# Sequence changes in a three-helix minibinder against the bacterial single-stranded DNA-binding proteinThe target is the bacterial single-stranded DNA-binding protein.

Target sequence: MNLNKAMIIGNVTRDPDSRTTSGGQTVALFSVATNRAWTDPSGAKKEQVEFHSVVAWRKLAEIVSQYVKKGAKIFVEGRLQTRSWDDPSGQKKYRTEIVAENIIMLDRKPAADKVSEEAPAPQEAPAAAEPEINVEDIPF

Starting binder sequence: GSEELERREFNAEMKGRFLAEVVKEYKRLGLDEQARDLYEAYRDYARAHPLQQKYFREFEAVYNQ

This is the structural model for those sequences.
């Protein structure tokens, strides 16, 4: 048996982008931020944020469009799919996405005052670059 | 077929194990509100998904420790 399974819990970084394909299927696209924090051997606190592209189809896309908003805390379960293309300069680009199979909303109560500071500050800024660029502390 | 059933059961088990580790960590860190939110969300999900009920009960035992 082969297995392709991804499970994450994190915060949605912006409202999902929902659309209908030319074939008439509903799709929703969104990004989830997961944070990792640790103390290195020198006692310094470190933090790393990872952004995950998530794609939902059909009925799950409708649920996402209706209930998932920026800042929502959710569990996502699905499969990994990597797509590639050539950009206008001819350079090959890749994107690994989680094709969602199940989603569970984890903050069902009205967000009281979102003190916005929850802790991790996931940035959807120009972070096309990976936050793990300098991995001197991570052995291979 | 039977391969699909095995995959669905395995996915249900993996989800339950994953959430149990998460709730254990929330409790270790004193994040009681987050643990309760996770418990309630997973409970409601399991009510709607029979394959999940066994694994939710295992999760619930961790939550109540």
């Amino acid at each position: 048996m082969n297995l392709n399974k991804a499970m994450i819990i994190g915060n949605v970084t912006r409202d999902p982008d929902s659309r209908t394909t030319s074939g008439g299927q509903t799709v929703a696209l969104f990004s989830v931020a997961t944070n990792r924090a640790w103390t290195d051997p020198s006692g310094a606190k470190k933090e790393q944020v990872e952004f995950h592209s998530v794609v939902a189809w059909r009925k799950l896309a409708e649920i996402v469009s209706q209930y998932v908003k920026k800042g929502a805390k959710i569990f996502v379960e699905g499969r990994l799919q990597t797509r590639s293309w050539d950009d206008p300069s001819g350079q090959k680009k890749y994107r690994t996405e989680i094709v969602a199979e199940n989603i569970i909303m984890l903050d069902r109560k009205p967000a009281a005052d979102k003190v916005s500071e929850e802790a991790p500050a996931p940035q959807e800024a120009p972070a096309a670059a990976e936050p793990e660029i300098n991995v001197e502390d991570i052995p291979f | 077929g039977s391969e699909e059933l095995e995959r669905r059961e395995f996915n249900a088990e993996m989800k339950g194990r994953f959430l149990a580790e998460v709730v254990k960590e929330y409790k270790r860190l004193g994040l009681d509100e987050q643990a309760r939110d996770l418990y309630e969300a997973y409970r409601d999900y399991a009510r709607a998904h029979p394959l999940q009920q066994k694994y939710f009960r295992e999760f619930e035992a961790v939550y109540n420790q």

Every structure and every effect on binding described here is computed, a reasonable guess from a structure prediction model and not a measured result.

## Tyr26 to Phe with Asp37 to Leu

The first variant alters both helices of the binder. Tyr26, in helix 1, becomes Phe and loses its hydroxyl; Asp37, in helix 2, becomes Leu and exchanges a negative charge for a greasy side chain. The starting design, which serves as the first parent, has no reliably placed binding pose, so the contacts of the old residues are unknown.

The Tyr26 to Phe, Asp37 to Leu variant should bind the target less tightly than the parent, which is therefore retained. The new side chains have no dependable placement either. Both changes remove polar character, which may matter here, but the model cannot show which of them does the harm.

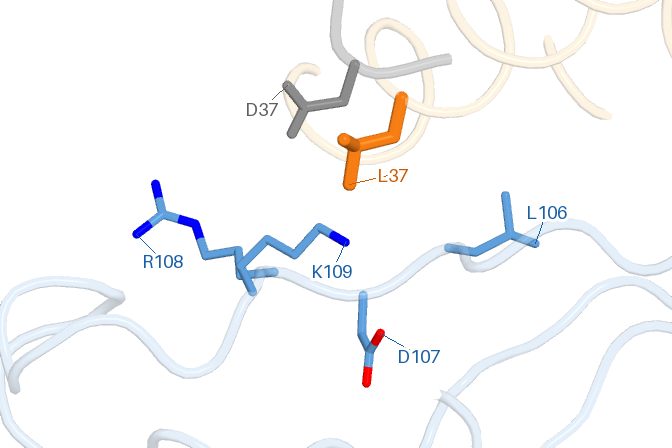
Close-up of Asp37 to Leu, with the old side chain in gray, the new one in orange and target residues Leu106, Asp107, Arg108 and Lys109 in blue. In every panel, a dashed line is a polar contact in that particular model; only those that persist from model to model count as bonds in the text.

## Glu6 to Arg

Glu6 lies in helix 1 of the binder, and its contacts in the parent are likewise unresolved. The change to Arg reverses its charge and lengthens the side chain.

Following Glu6 to Arg, the complex with the target is predicted to be about equally stable, and the parent stays as it was. Arg6 finds no lasting partner on the target, which probably explains why even a reversal of charge matters so little.

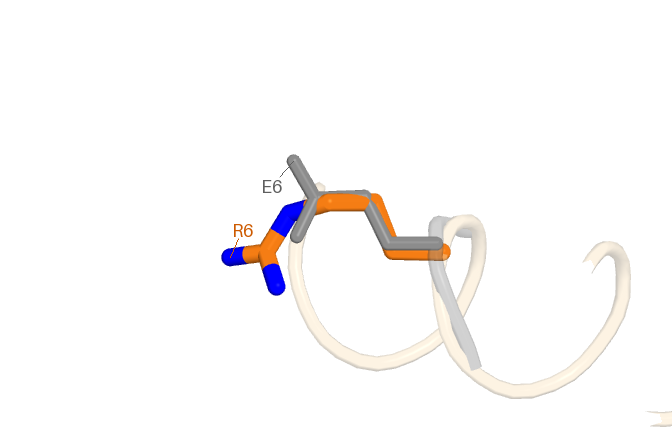
Close-up of Glu6 to Arg, with the old binder laid onto the new pose and no target residue close enough to be drawn.

## Lys15 to His with Tyr45 to Leu

Lys15, in helix 1, becomes His, and Tyr45, in helix 2, becomes Leu. Neither old residue has contacts that can be read with confidence. The first change gives up a long, positively charged side chain for a shorter ring that is mostly neutral; the second removes an aromatic ring and its hydroxyl.

With these two changes, the binder appears in the model to bind the target less tightly, so the parent is kept. The pose remains unresolved. Loss of charge at 15 and loss of the polar ring at 45 are both plausible causes, and this variant cannot separate them.

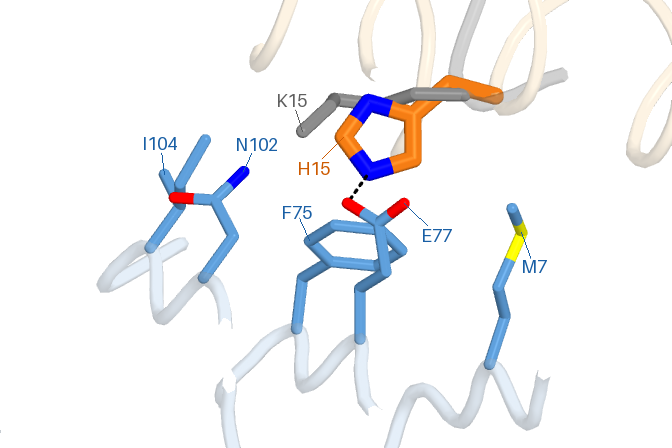
Close-up of Lys15 to His, with target residues Met7, Phe75, Glu77, Asn102 and Ile104.

## Lys15 to Arg

The same helix 1 position now receives Arg, which keeps the positive charge of Lys15 but carries it on a larger, flat group. The parent's contacts here are still undefined.

The predicted affinity of the Lys15 to Arg variant, set against the parent, comes out far ahead, and this variant becomes the new parent. Arg15 now lies against the target's Phe75 and forms a salt bridge with the target's Glu77. A likely reason is that one side chain can satisfy both an aromatic and an acidic neighbor.

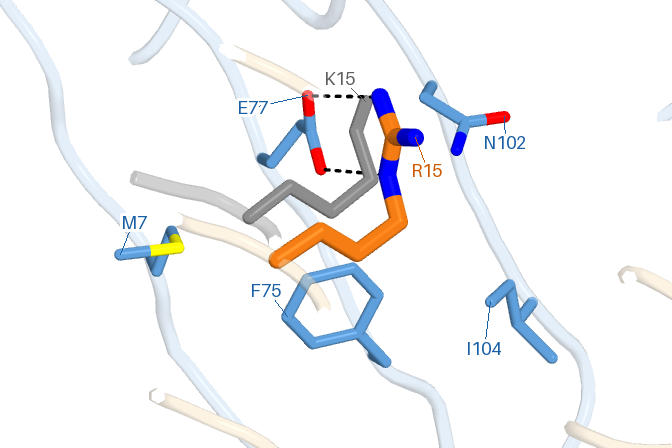
Close-up of Lys15 to Arg, with target residues Met7, Phe75, Glu77, Asn102 and Ile104.

## Leu38 to Tyr

Leu38, in helix 2, rests against the target's Leu106 in the new parent, a contact between two hydrophobic side chains. The change to Tyr brings in a bulkier ring with a polar hydroxyl.

The Leu38 to Tyr variant should bind the target much less tightly than the parent, which is retained. The pose is no longer reliably defined, so Tyr38 has no contacts to interpret. The larger, more polar side chain probably suits the place beside Leu106 poorly.

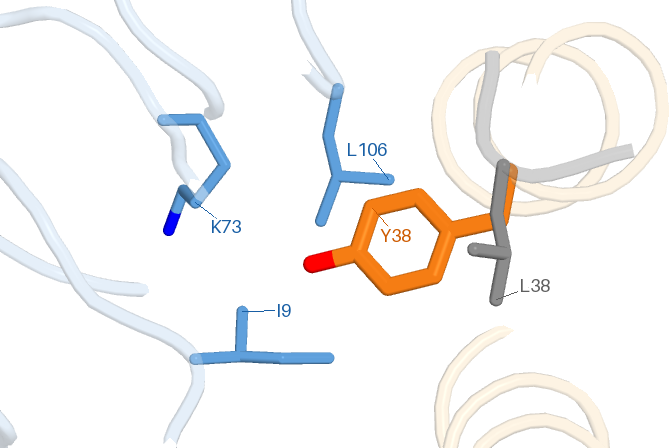
Close-up of Leu38 to Tyr, with target residues Ile9, Lys73 and Leu106.

## Gln34 to His with Asp37 to Asn

Both changes fall in helix 2. Gln34 hydrogen-bonds to the target's Lys73, while Asp37 makes only light contact with the target's Leu106 and Arg108. His replaces the first, and Asn, similar in size to Asp but uncharged, replaces the second.

Following Gln34 to His and Asp37 to Asn, the complex with the target is predicted to be much less stable, and the parent stands. The binder shifts: His34 grazes Lys73, Asn37 grazes Leu106 alone, and Tyr26 of the binder loses its own hydrogen bond to Lys73. Weaker polar contact around Lys73 may account for the result, though the two changes cannot be told apart.

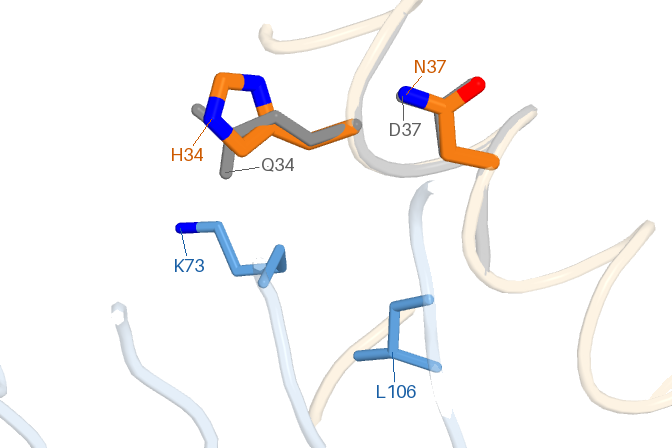
Close-up of Asp37 to Asn and Gln34 to His, with the old binder laid onto the new pose and target residues Lys73 and Leu106.

## Arg15 to Asp

Arg15, in helix 1, lies on the target's Phe75 and pairs with the target's Glu77. Asp is shorter and carries the opposite charge.

With Arg15 to Asp, the binder appears in the model to bind the target far less tightly, and the parent is unchanged. No reliable pose remains. The likely reason is charge: Asp would face Glu77 as like to like, and it is too small to replace the cover over Phe75.

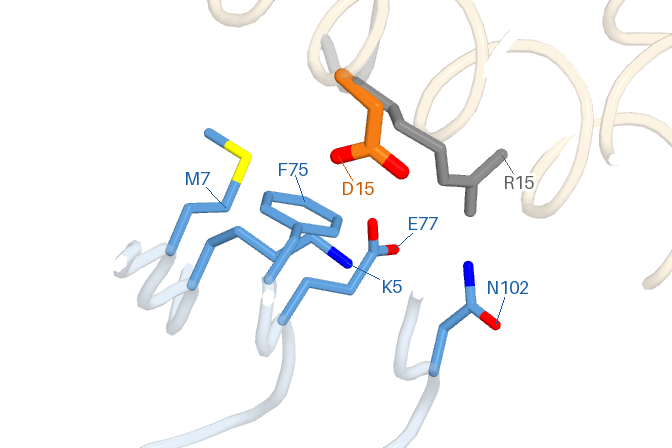
Close-up of Arg15 to Asp, with the variant laid onto the earlier design's pose and target residues Lys5, Met7, Phe75, Glu77 and Asn102.

## Val22 to Ala with Gln34 to His

Val22, in helix 1, sits against the target's Ile9, and Gln34, in helix 2, hydrogen-bonds to the target's Lys73. Ala trims the first side chain; His replaces the second.

The predicted affinity of this double variant, set against the parent, comes out ahead, and it becomes the new parent. Yet both changed residues touch the target less: Ala22 only brushes Ile9, and His34 only brushes Lys73. The pose shifts, and the binder's Phe18 gains contact with the target's Ile8. The smaller Ala may let the helix settle closer, but the benefit belongs to the pair.

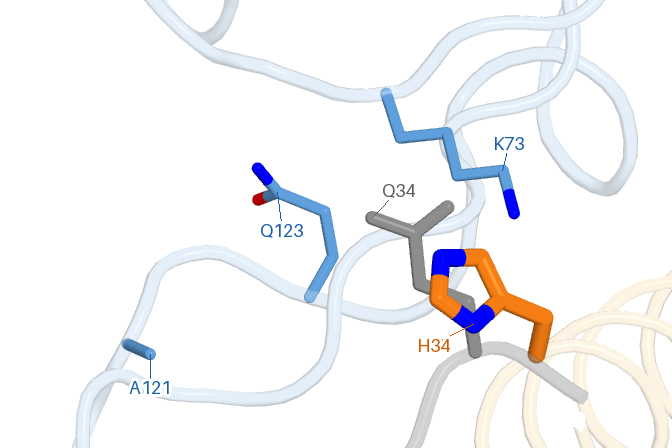
Close-up of Gln34 to His, with target residues Lys73, Ala121 and Gln123.

## His49 to Tyr

His49 is in a loop of the binder and has no lasting contact with the target. Tyr offers a larger aromatic ring.

The His49 to Tyr variant should bind the target about as well as the parent, which is kept. The pose moves somewhat, but Tyr49 also finds no stable partner, which fits the lack of effect.

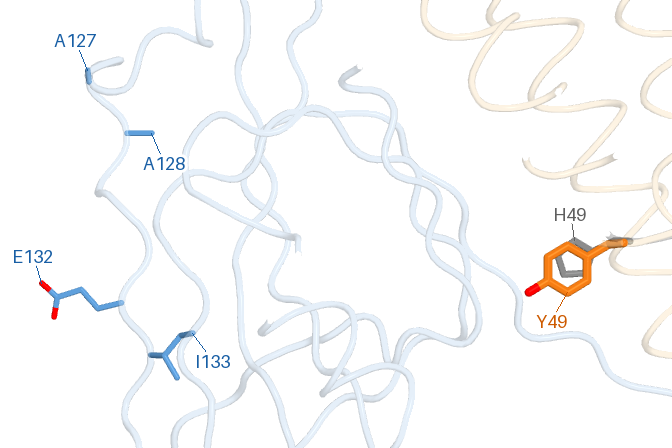
Close-up of His49 to Tyr, with target residues Ala127, Ala128, Glu132 and Ile133.

## Ala41 to Val

Ala41, in helix 2, sits snugly against the target's Leu106. Val adds a little hydrophobic bulk at the same place.

Following Ala41 to Val, the complex with the target is predicted to be less stable, and the parent remains. Val41 reaches both Leu106 and Arg108 of the target, but the pose shifts and the binder's Leu38 loses its contact with Leu106. The added bulk probably crowds a close fit, gaining at one residue what it costs at its neighbor.

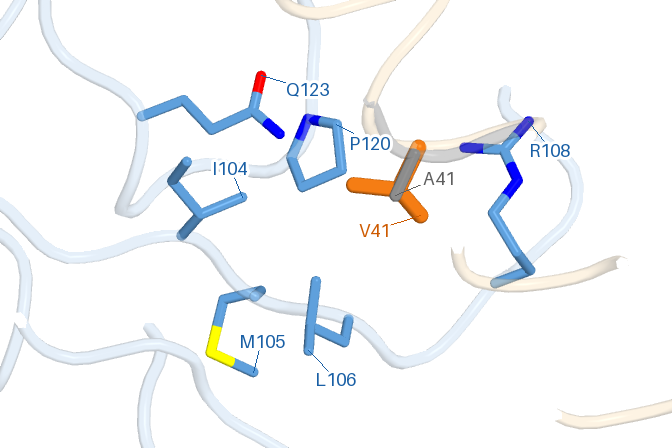
Close-up of Ala41 to Val, with the old binder laid onto the new pose and target residues Ile104, Met105, Leu106, Arg108, Pro120 and Gln123.

## Phe18 to Met

Phe18, in helix 1, presses against four target residues: Met7, Ile8, Ile9 and Phe75. Met is also hydrophobic, but flexible and without a ring.

With Phe18 to Met, the binder appears in the model to bind the target far less tightly, so the parent is retained. Met18 keeps only the contact with Met7. A new salt bridge between the binder's Asp44 and the target's Arg108 does not make up the difference. The broad aromatic ring probably fills this hydrophobic patch in a way that Met cannot.

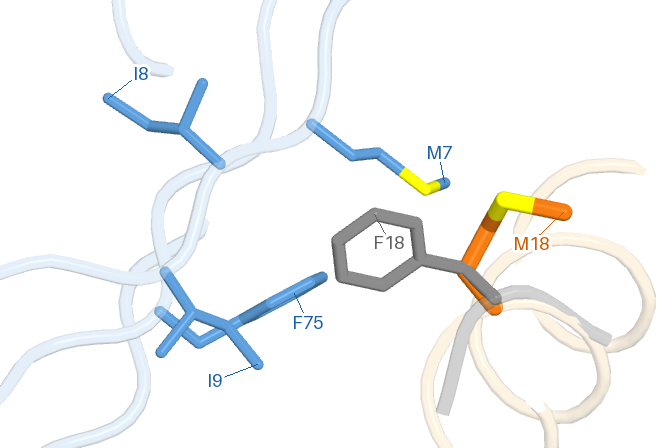
Close-up of Phe18 to Met, with target residues Met7, Ile8, Ile9 and Phe75.

## Asn11 to Tyr with Asp37 to Glu

Asn11, in helix 1, lightly touches the target's Lys5 and Glu77; Asp37, in helix 2, lightly touches the target's Leu106. Tyr is much larger than Asn, whereas Glu keeps the charge of Asp on a longer side chain.

The predicted affinity of this double variant, set against the parent, comes out far behind, and the parent stays. Tyr11 nevertheless lies against Leu3 and Lys5 of the target, and Glu37 grazes Lys73 and Leu106. These added contacts do not explain the loss. The pose shifts, perhaps to accommodate the bulk of Tyr, but neither change can be singled out.

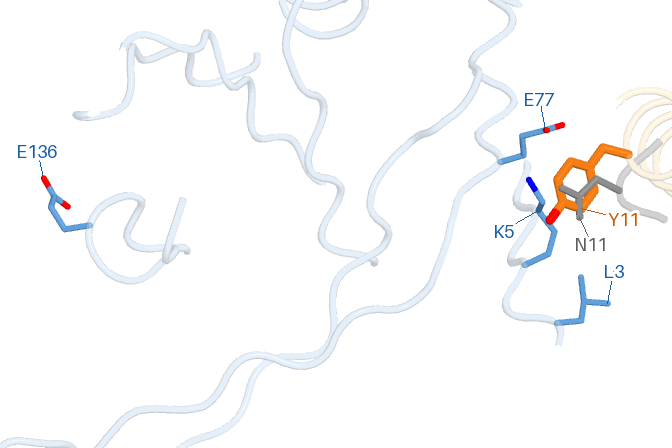
Close-up of Asn11 to Tyr, with target residues Leu3, Lys5, Glu77 and Glu136.

## His49 to Arg

The loop residue His49, still without a lasting target contact, is now changed to Arg, which is longer and positively charged.

The His49 to Arg variant should bind the target about as well as the parent, which is unchanged. The pose shifts, but Arg49 settles on no target residue, so its charge probably has little to act on.

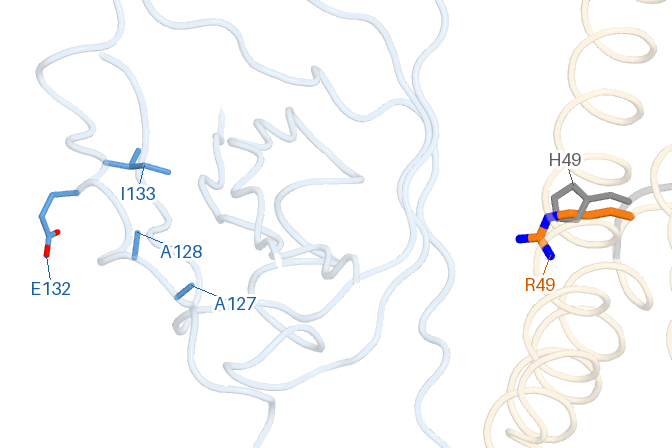
Close-up of His49 to Arg, with target residues Ala127, Ala128, Glu132 and Ile133.

## Asp37 to Asn

Asp37, in helix 2, makes light contact with the target's Leu106. Here the change to Asn is made alone, in a parent that already carries Ala22 and His34.

Following Asp37 to Asn, the complex with the target is predicted to be more stable, and the variant becomes the new parent. Asn37 lightly touches both Leu106 and Arg108. Charge does not explain the gain, since Asp should suit a neighboring Arg. The earlier variant with His34 and Asn37 differs from this one only in having Val22 instead of Ala22, so the value of these helix 2 changes seems to depend on the smaller residue in helix 1.

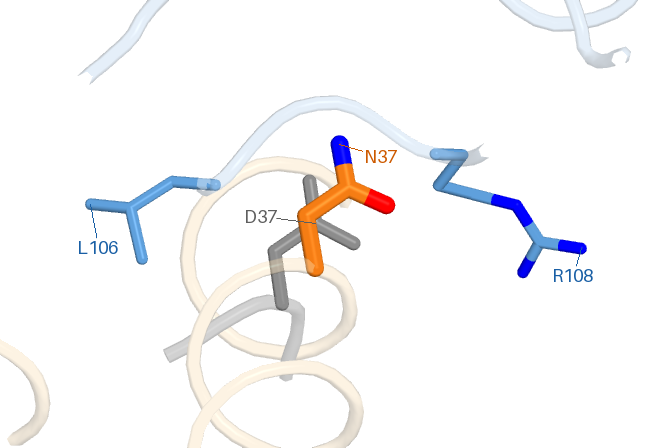
Close-up of Asp37 to Asn, with target residues Leu106 and Arg108.

## Arg15 to Lys

Arg15, in helix 1, still covers the target's Phe75 and pairs with the target's Glu77. Lys preserves the charge but lacks the broad, flat end of Arg.

With Arg15 to Lys, the binder appears in the model to bind the target far less tightly, and the parent is kept. Lys15 retains both contacts, so they alone do not explain the loss. Elsewhere, the binder's Asn11 and Tyr26 lose their hydrogen bonds to the target's Lys5 and Lys73. Lys probably holds the Phe75 and Glu77 site less firmly than Arg.

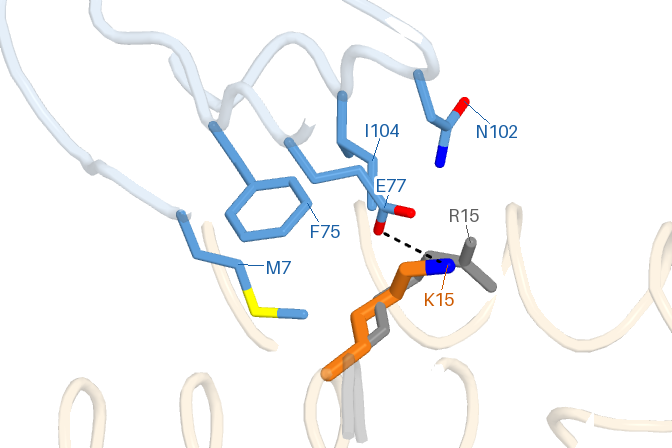
Close-up of Arg15 to Lys, with target residues Met7, Phe75, Glu77, Asn102 and Ile104.

## Arg15 to Lys with His49 to Arg

This variant pairs the same helix 1 change, at the residue touching the target's Phe75 and Glu77, with Arg in place of the loop residue His49, which has no lasting contact.

The predicted affinity of the double variant, set against the parent, comes out far behind, and the parent stands. Lys15 again keeps its two contacts, and Arg49 now hydrogen-bonds to the backbone of the target's Pro122, but Asn11 loses its hydrogen bond to Lys5. As Arg49 alone is nearly neutral and Lys15 alone is very costly, Lys15 is the likelier source of the loss.

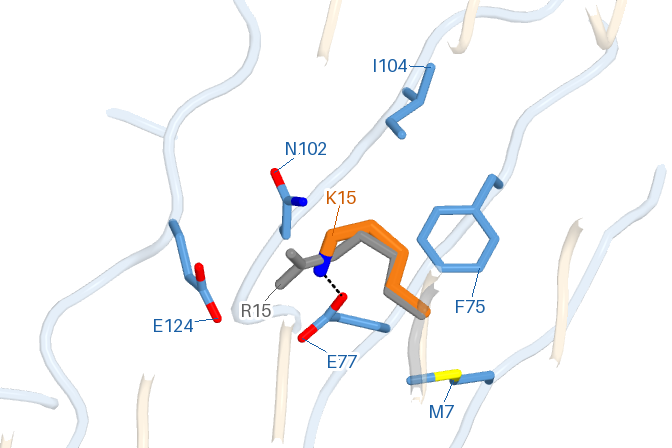
Close-up of Arg15 to Lys, with the old binder laid onto the new pose and target residues Met7, Phe75, Glu77, Asn102, Ile104 and Glu124.

## The final design

The best design overall is the parent that remains, carrying Arg15, Ala22, His34 and Asn37. Its predicted affinity is far ahead of the starting design's, and its modelled interface is well defined.

Final binder sequence: GSEELERREFNAEMRGRFLAEAVKEYKRLGLDEHARNLYEAYRDYARAHPLQQKYFREFEAVYNQ

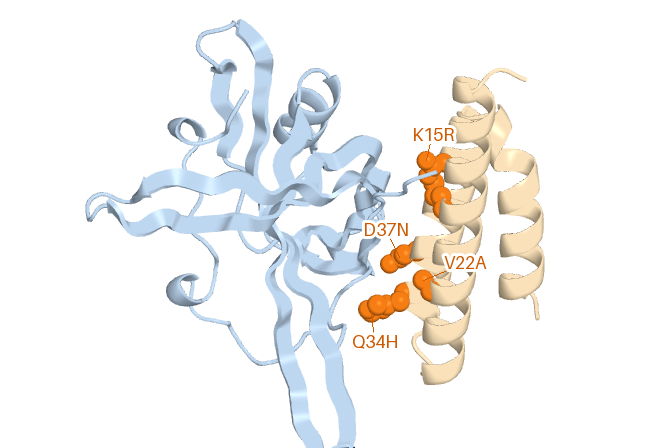
The whole final complex, with the target in pale blue, the binder in pale orange and the side chains that differ from the start as orange spheres.

## What this target wants from a binder

The predictions favor a helix 1 that joins charge to aromatic bulk. Position 15 wants Arg, against the target's Phe75 and Glu77: Lys and Asp are both far worse there, and His also does worse, though only alongside a second change. Position 18 wants Phe, which fills the patch formed by Met7, Ile8, Ile9 and Phe75; Met is a poor substitute.

In helix 2, the surface around the target's Leu106 favors a compact hydrophobic fit, with Leu at 38 and Ala at 41. A large polar ring at 38 or extra bulk at 41 is best avoided. Ala22, His34 and Asn37 work well together, but His34 and Asn37 fare badly with Val22, so they are best treated as a set.

Polar side chains at the edges appear to help as well. In the final model Asn11 bonds to Lys5, Tyr26 and His34 to Lys73, and Tyr45 to Asn102. Replacing Asn11, Tyr26 or Tyr45 accompanies weaker predicted binding, but always together with another change, so their individual worth remains uncertain. Positions 6 and 49 tolerate the changes tried and offer little to build on.